# Side-chain replacements in an antibody Fv against ClpS

The target is the ATP-dependent Clp protease adapter protein ClpS from Rhizobium.

Target sequence: MGSKDGALKPKTATKPRLKRPRLYKVILVNDDYTPREFVILVLRAVFRMSEETGYRVMMTAHKLGTCVVVVCARDIAETKASEATDLAKDAGFPLMFTTEPEE

Starting Fv, with heavy (HC) and light (LC) chains each numbered sequentially: VH: QVQLQQSGAELVKPGASVKLSCKASGYVDRHSRWQWVKQRPGQGLEWIGEIRPYIGYINYNQKFKGKATLTVDTSSSTAYMQLSSLTSEDSAVYYCANFSSSSAYWGQGTTLTVSS VL: DVVMTQTPLSLPVSLGDQASISCRSSQSLSFSNGNANLHWYLQKPGQSPKLLIYKISNRASGVPDRFSGSGSGTDFTLKISRVEAEDLGVYFCSQIFLGLVTFGGGTKLEIK

In silico complex, binder last:
Amino acid sequence: MGSKDGALKPKTATKPRLKRPRLYKVILVNDDYTPREFVILVLRAVFRMSEETGYRVMMTAHKLGTCVVVVCARDIAETKASEATDLAKDAGFPLMFTTEPEE
Amino acid sequence: QVQLQQSGAELVKPGASVKLSCKASGYVDRHSRWQWVKQRPGQGLEWIGEIRPYIGYINYNQKFKGKATLTVDTSSSTAYMQLSSLTSEDSAVYYCANFSSSSAYWGQGTTLTVSS
Amino acid sequence: DVVMTQTPLSLPVSLGDQASISCRSSQSLSFSNGNANLHWYLQKPGQSPKLLIYKISNRASGVPDRFSGSGSGTDFTLKISRVEAEDLGVYFCSQIFLGLVTFGGGTKLEIK
């Protein structure tokens, strides 16, 4: 009876993973002060968006209050959110990118 | 460390244009902000505008729109400011600067004299 | 449209005195996060300006600890605890708000 190499019967208690890293959203938060053109420039430079995609993301945030920009690993999401927010802070704008877990 | 070297003094006639340059030596951070500032004799500092080539951002003080044009040649790390339709009010020392969130580098200044 | 008002315009001191320079903005420089891009520069005669203090209270590299900055909202202060001869010159505040940069009018720190 070769039970060890015959793991034909799955054991849910011994499933080999789920070590999948938890993903994070980067979220653009709308404000009434940051010019639309500046928002699009940041989306293109930091998140590699086309001008058209940047415009749609900016307009979604304007209309709904927020917009998800990208979903990625936590370290990357936090780094990009900080970079984008700092570009705005240096210009004296309140533009903010935040992160939160994806469910 | 960054050093900013500005072009030499200029003596020009009213109505002419001039192009001032500001060359960085050393590594310039791609996020750097290139600023231009005017200072007339015995007076304070007046911000002209900035250019951030990484994101393609240019912003002018409203007073200098149409007077100043800012560009950067990123391959040579050289910023330029063109001043047009010069008058005696444009006679000043002009500084370029390169700022980060925790440091600032200023050029030595370029004296512009507009005289008939 | 932010106006920066510096006082005094001229500040005569004796060496070793404490000096205090005020910078007031026509509107608050902070959004809800409390941070402000308020900086201080010193311009010595015949030289370009040099950064002393960034973001209200952070000393730039190589700036002696006798310099300190404070303030919030519309009111900001630069203090020099013991003035030395190398501190003489014109002090400017600056700010960045909504993409625009404004300098204060300057304060000349001079002997007597």
């Amino acid at each position: 009876m070769g039970s060890k190499d015959g793991a034909l019967k799955p054991k849910t208690a011994t499933k080999p993973r789920l070590k999948r890293p938890r993903l994070y959203k980067v979220i653009l938060v709308n404000d009434d002060y940051t010019p639309r053109e500046f928002v699009i420039l940041v989306l293109r430079a930091v998140f590699r968006m086309s001008e058209e995609t940047g415009y749609r993301v900016m307009m979604t945030a304007h209309k709904l209050g927020t917009c998800v920009v990208v979903v990625c690993a936590r370290d990357i999401a936090e780094t990009k959110a900080s970079e984008a927010t700092d570009l705005a802070k240096d210009a004296g704008f309140p533009l903010m990118f935040t992160t939160e877990p994806e469910e | 460390q960054v050093q900013l070297q500005q072009s030499g003094a200029e003596l020009v006639k009213p109505g002419a244009s001039v192009k001032l340059s500001c060359k960085a030596s050393g590594y310039v951070d791609r996020h750097s902000r290139w600023q231009w500032v005017k200072q007339r004799p015995g007076q304070g500092l007046e911000w002209i505008g900035e250019i951030r080539p990484y994101i393609g951002y240019i912003n002018y003080n409203q007073k200098f729109k149409g007077k100043a044009t800012l560009t950067v040649d990123t391959s040579s790390s050289t910023a330029y400011m063109q001043l047009s339709s010069l008058t005696s009010e444009d006679s000043a020392v002009y500084y370029c600067a390169n700022f980060s969130s925790s440091s600032a580098y200023w050029g030595q200044g370029t004296t512009l004299t507009v005289s008939s | 449209d932010v106006v920066m008002t510096q006082t005094p315009l001229s500040l005569p001191v004796s060496l070793g005195d404490q000096a205090s320079i005020s910078c007031r903005s026509s509107q608050s420089l902070s959004f809800s996060n409390g941070n402000a891009n308020l900086h201080w520069y010193l311009q010595k005669p015949g030289q370009s300006p040099k950064l002393l203090i960034y973001k209200i209270s952070n000393r730039a590299s190589g700036v002696p600890d006798r310099f300190s900055g404070s303030g919030s909202g519309t009111d900001f202060t630069l203090k020099i605890s013991r003035v030395e001869a190398e501190d003489l010159g014109v002090y400017f505040c600056s700010q960045i708000f909504l993409g625009l940069v404004t300098f204060g009018g300057g304060t000349k720190l001079e002997i007597k």

Every structure and effect on binding below comes from computation rather than experiment.

## HC Y54K + LC N37R + LC G99Q

All three original residues hydrogen-bond to target backbone: HC Y54 at A45, LC N37 at K89 and LC G99 at A91. Due to these replacements, the predicted interaction is severely undermined relative to the reference (the best design so far, here the starting Fv). No reliable pose emerges to show which is responsible.

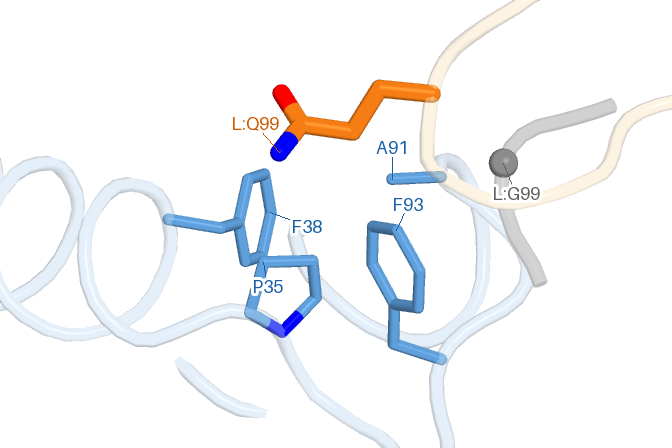
LC G99Q near target F38, A91 and F93, with the old side chain gray, the new one orange and target residues blue. In every panel, a dashed line is a polar contact in that particular model; the text counts only contacts that most of the models share.

## HC Y54W + HC Y57W + LC G99N

HC Y54 rests on target A45, HC Y57 lies against F38 and L41, and LC G99 bonds to A91. This combination greatly weakens predicted binding, and the complex cannot be modelled with confidence. All three residues grow, so crowding is possible.

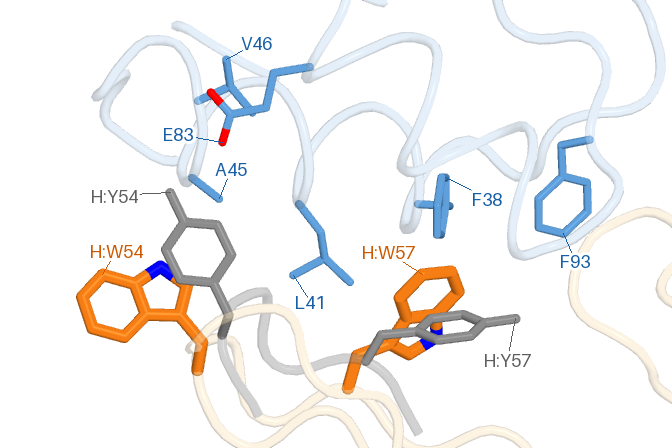
HC Y57W and Y54W laid onto the reference pose, near target F38, L41 and A45.

## HC G56R + LC F97W

HC G56 only grazes target L41, as LC F97 does A91 and G92. Replacing them is predicted to make the Fv bind far worse. There is no dependable pose, and such marginal contacts do not explain the drop. These residues may help shape their loops.

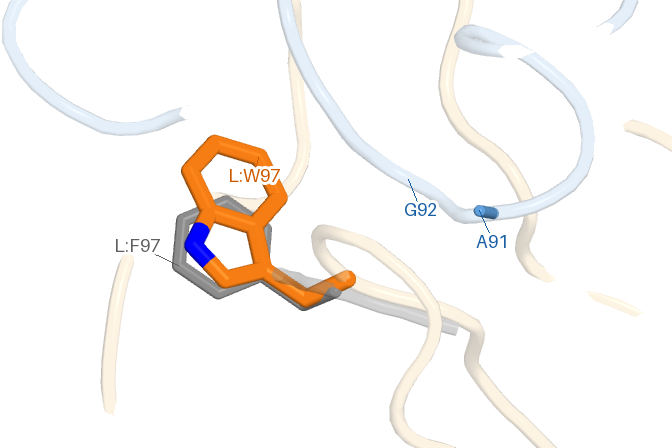
LC F97W overlaid on the reference pose beside target A91 and G92.

## LC I96L + LC G99D

Both positions meet target A91, LC I96 through packing and LC G99 through a main-chain hydrogen bond. This mutant is a much weaker predicted binder than the reference. Its placement is uncertain, though a carboxylate could be costly beside this largely nonpolar patch.

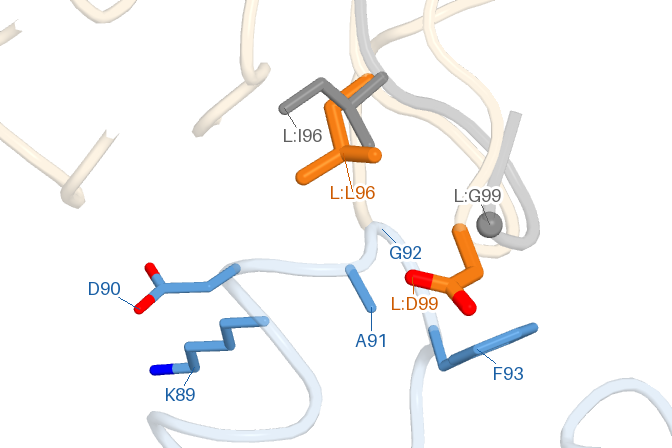
LC I96L and G99D on the reference pose, with target K89 through F93.

## HC R33P + LC G99Y

HC R33 touches target D90 and bonds to its backbone, while LC G99 holds neighbouring A91. With these replacements, the Fv is expected to rank far below the reference. No clear binding mode results. Proline lacks arginine's hydrogen-bond donors and tyrosine lacks glycine's flexibility, so either could contribute.

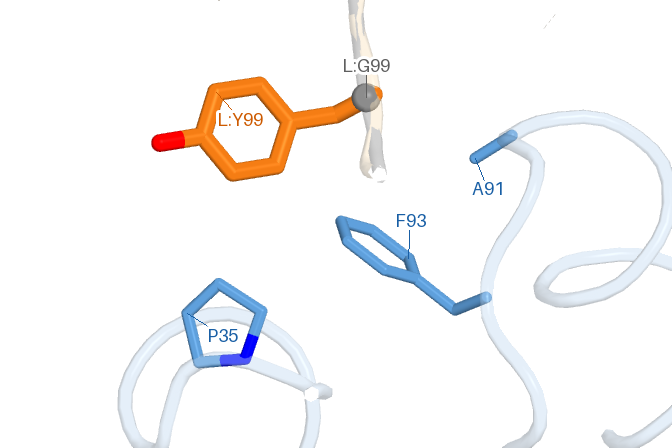
LC G99Y with target P35, A91 and F93.

## HC R30H + LC N37T

HC R30 forms a salt bridge with target E83, and LC N37 bonds to the backbone of target K89. Due to this pair, the modelled interaction is badly undermined, leaving no trustworthy pose. Histidine is shorter than arginine and mostly neutral, and threonine reaches less far than asparagine, so both links may suffer.

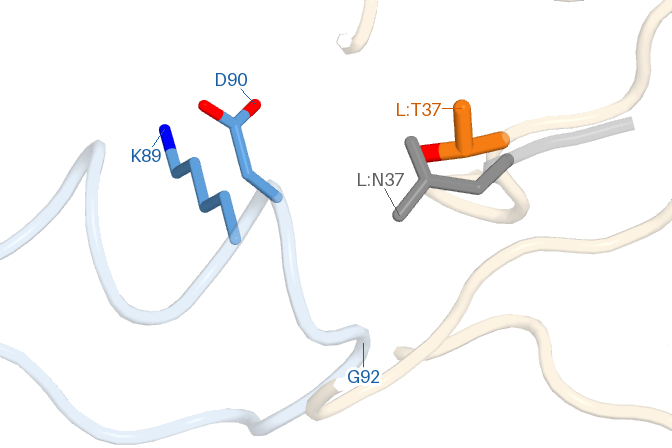
LC N37T placed on the reference pose near target K89, D90 and G92.

## LC L98N + LC G99Y

LC L98 nestles against target Y33 and F93, and the main chain of LC L98 and G99 pairs with target G92 and A91. Replacing both sharply weakens computed binding. The geometry is unresolved, but a large ring in place of glycine might disrupt that pairing. The two effects cannot be separated here.

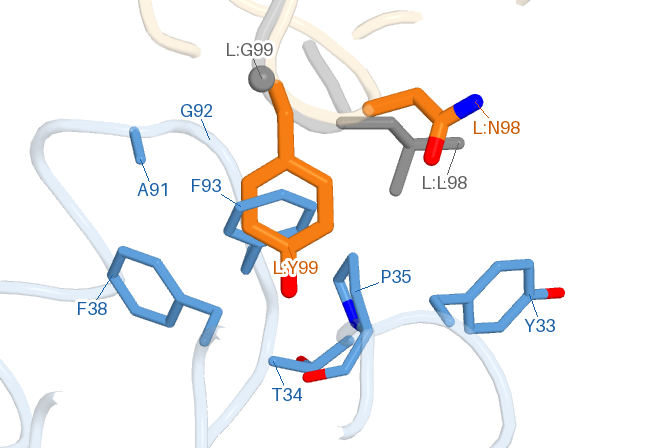
LC G99Y and L98N superposed on the reference pose, near target Y33, A91, G92 and F93.

## LC F31Y + LC N33Y

LC F31 leans on target Y33 and P94, whereas LC N33 has no lasting contact. The two tyrosines are predicted to make the Fv bind much worse. With no convincing pose, the cause stays open, although added bulk in CDR-L1 is a candidate.

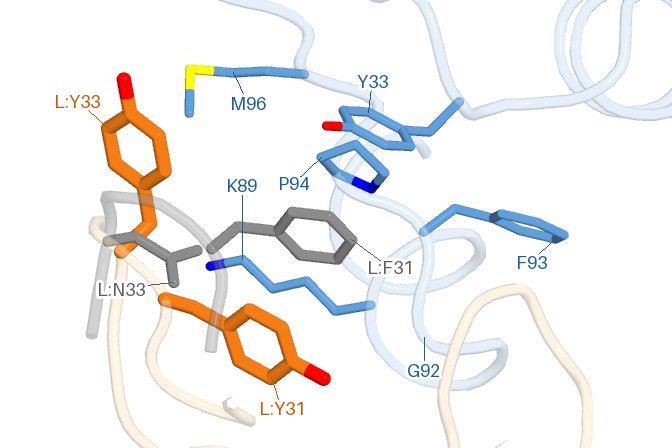
LC F31Y and N33Y on the reference pose, beside target Y33, K89 and P94.

## HC Y57Q + LC L98Y

HC Y57 covers target F38 and L41, and LC L98 contacts target Y33, G92 and F93. The mutant is a far weaker computed binder than the reference and has no well-defined pose. Glutamine may cover the hydrophobic helix face poorly, or tyrosine may be too large for CDR-L3.

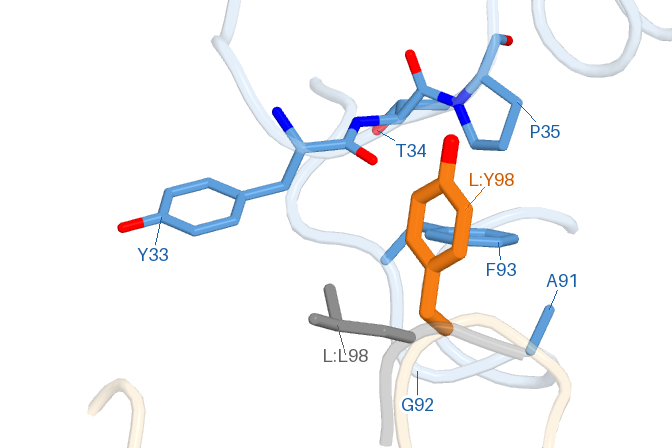
LC L98Y laid onto the reference pose near target Y33, P35 and F93.

## HC H31K + HC Y54V + LC G99V

HC H31 bonds to target E83 and touches L87, while HC Y54 and LC G99 bond to target A45 and A91, respectively. With these replacements, the Fv is predicted to rank below the reference, which remains the starting design.

The Fv now sits differently. HC K31 hydrogen-bonds to target S82 and forms a salt bridge with D86, HC V54 meets target T79, and LC V99 just brushes target A45. The new contacts apparently fail to repay the lost ones. Every mutant lacking LC G99 has fared worse, suggesting that glycine matters there, although it is never replaced alone.

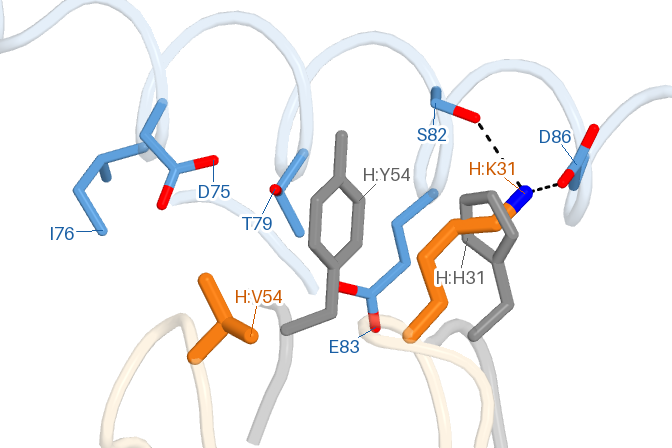
HC H31K and Y54V near target T79, S82 and D86, with the old binder laid onto the new pose.

## HC Y57W + LC N33D

HC Y57 sits on target F38 and L41, and LC N33 has no regular partner. Due to these replacements, the predicted interaction is greatly reinforced, and this mutant becomes the reference.

HC W57 keeps both contacts and extends to target E37 and F93, while LC D33 forms a salt bridge with target K89. Nearby, HC R52 leaves target L87 for A91 and takes over from HC R33 in bonding to the D90 backbone. Broader hydrophobic coverage and charge pairing probably both help, in unknown shares. HC Y57W also appeared in a losing mutant, where its companions now look the likelier cause.

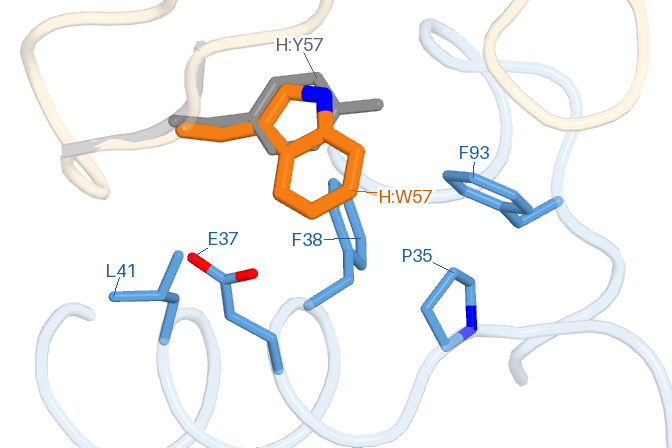
HC Y57W among target P35, E37, F38, L41 and F93.

## HC R52I + HC I55N

HC R52 bonds to the backbone of target D90 and touches A91, and HC I55 lies against target F38, L41 and A45. Replacing them weakens predicted binding drastically, with no credible pose. The chemistry looks mismatched at both sites: isoleucine's side chain cannot hydrogen-bond, and asparagine brings a polar amide to a greasy surface.

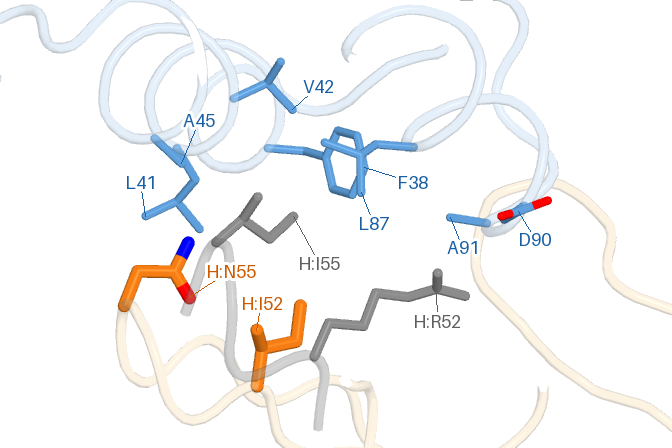
HC I55N and R52I on the reference pose, near target F38, L41, A45, D90 and A91.

## HC Y54L + LC N35E

In the reference, HC Y54 contacts target A45 and L87 and hydrogen-bonds to E83 and the A45 backbone. LC N35 makes no consistent contact. The pair is predicted to make the Fv bind better, and both replacements carry forward.

HC L54 retains only the L87 contact, and LC E35 adds a salt bridge to target K89, while LC K55 loses its bridge to target D90. The tyrosine's hydrogen bonds thus seem dispensable here. Extra negative charge around K89 may drive the gain, but leucine could contribute too.

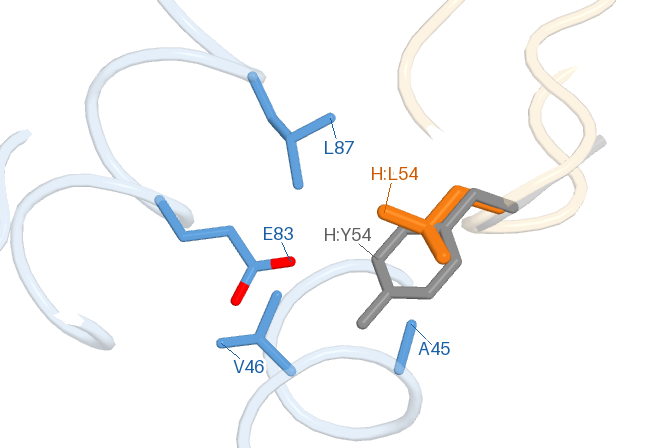
HC Y54L with target A45, V46, E83 and L87.

## HC W57Y + LC E35N

These replacements restore two starting residues. HC W57 currently spans target P35, E37, F38, L41 and F93, and LC E35 pairs with target K89. The mutant is a much weaker predicted binder than the reference and is dropped.

Tyrosine reaches only F38 and L41, and LC N35 loses hold of K89. LC F31 shifts from target K89 and G92 back to Y33 and P94, and HC R33 gains a salt bridge with target D90, evidently too little compensation. This supports the value of the larger ring, the acid or both.

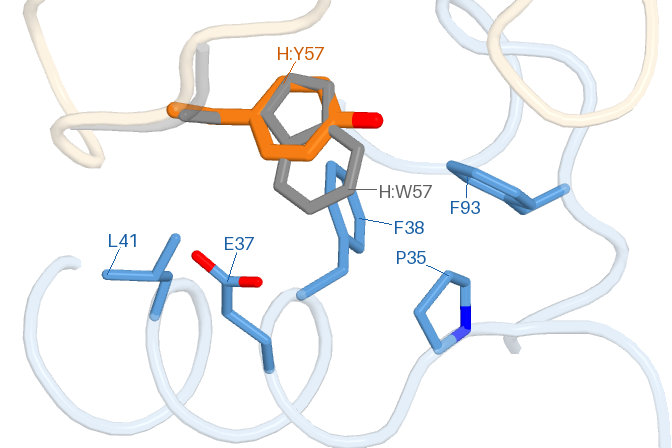
HC W57Y facing target P35, E37, F38, L41 and F93.

## HC F99S + LC I96T + LC L98N

HC F99 has no persistent target contact. LC I96 touches target A91, and LC L98 lies against target Y33 and F93 while bonding to G92. With these replacements, the Fv is expected to rank above the reference, and it takes over that role.

HC S99 still makes no stable contact, and LC T96 stays on A91. LC N98 keeps the main-chain bond to G92 but gives up leucine's packing, and HC W57 loses target P35. These contacts do not explain the gain. LC L98N is tolerated here, which hints that LC G99Y was the problem when they came together.

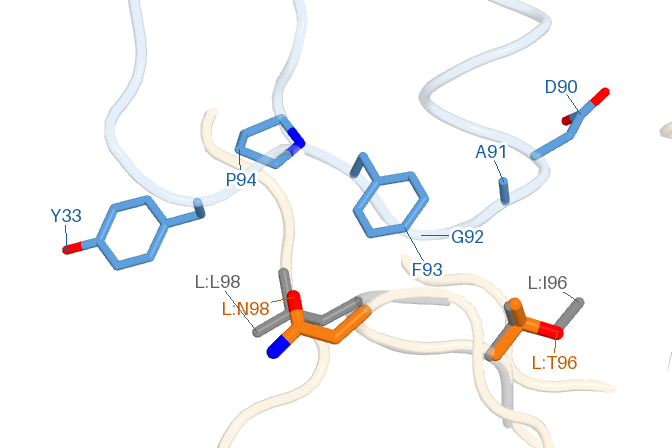
LC L98N and I96T beside target Y33, A91, G92 and F93.

## HC I55V + LC F31L + LC N98S

HC I55 contacts target F38, L41, V42 and A45, LC F31 rests on target K89 and G92, and LC N98 bonds to G92. Due to these replacements, the computed interaction is strongly undermined, so the reference stands.

LC L31 and S98 preserve their predecessors' contacts, but HC V55 no longer reaches F38. LC E35 also loses target K89, although LC K55 regains its bridge to target D90. Thinner hydrophobic packing and the broken K89 pairing are plausible causes, but no single replacement can be blamed.

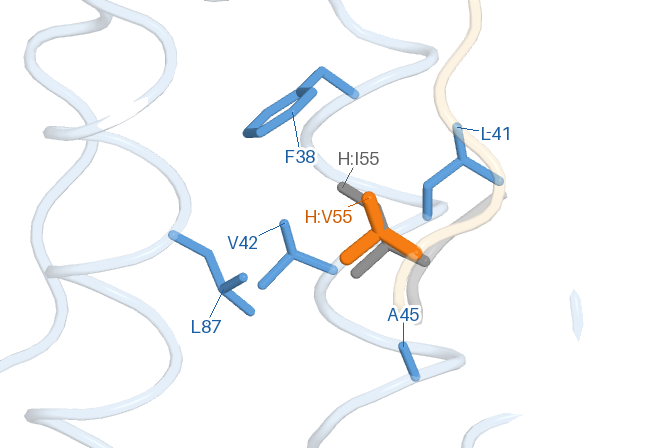
HC I55V with target F38, L41, V42, A45 and L87.

## The best design and what ClpS wants

The best design carries HC Y54L + Y57W + F99S and LC N33D + N35E + I96T + L98N. It is predicted to bind far better than the starting Fv, with a confidently modelled interface.

Final sequence: VH: QVQLQQSGAELVKPGASVKLSCKASGYVDRHSRWQWVKQRPGQGLEWIGEIRPLIGWINYNQKFKGKATLTVDTSSSTAYMQLSSLTSEDSAVYYCANSSSSSAYWGQGTTLTVSS VL: DVVMTQTPLSLPVSLGDQASISCRSSQSLSFSDGEANLHWYLQKPGQSPKLLIYKISNRASGVPDRFSGSGSGTDFTLKISRVEAEDLGVYFCSQTFNGLVTFGGGTKLEIK

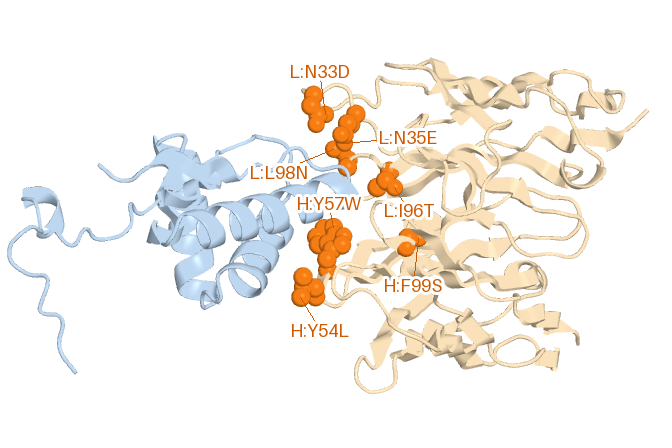
The final complex, with the target pale blue, the binder pale orange and side chains that differ from the start as orange spheres.

The predictions favor generous hydrophobic coverage of the target helix bearing F38, L41, V42 and A45, supplied by isoleucine at HC 55 and tryptophan at HC 57. Leucine at HC 54 suffices against target L87. They also favor complementary charges, with acids at LC 33 and 35 around target K89, and HC R30, supported by HC H31, at target E83. LC F31 adds aromatic packing on target K89 and G92.

The rest of the modelled grip falls largely on target backbone: LC N37 bonds to K89, HC R52 to D90, LC G99 to A91 and LC N98 to G92. Modest polar side chains are acceptable at LC 96 and 98, at least alongside HC S99.

Since every mutant combines replacements, the cautions are inferences. The predictions argue against adding a side chain at LC 99, shrinking HC 55 or 57 or making them more polar, crowding the LC loops with larger aromatics, and removing the hydrogen-bonding reach of HC R30, HC R52 or LC N37.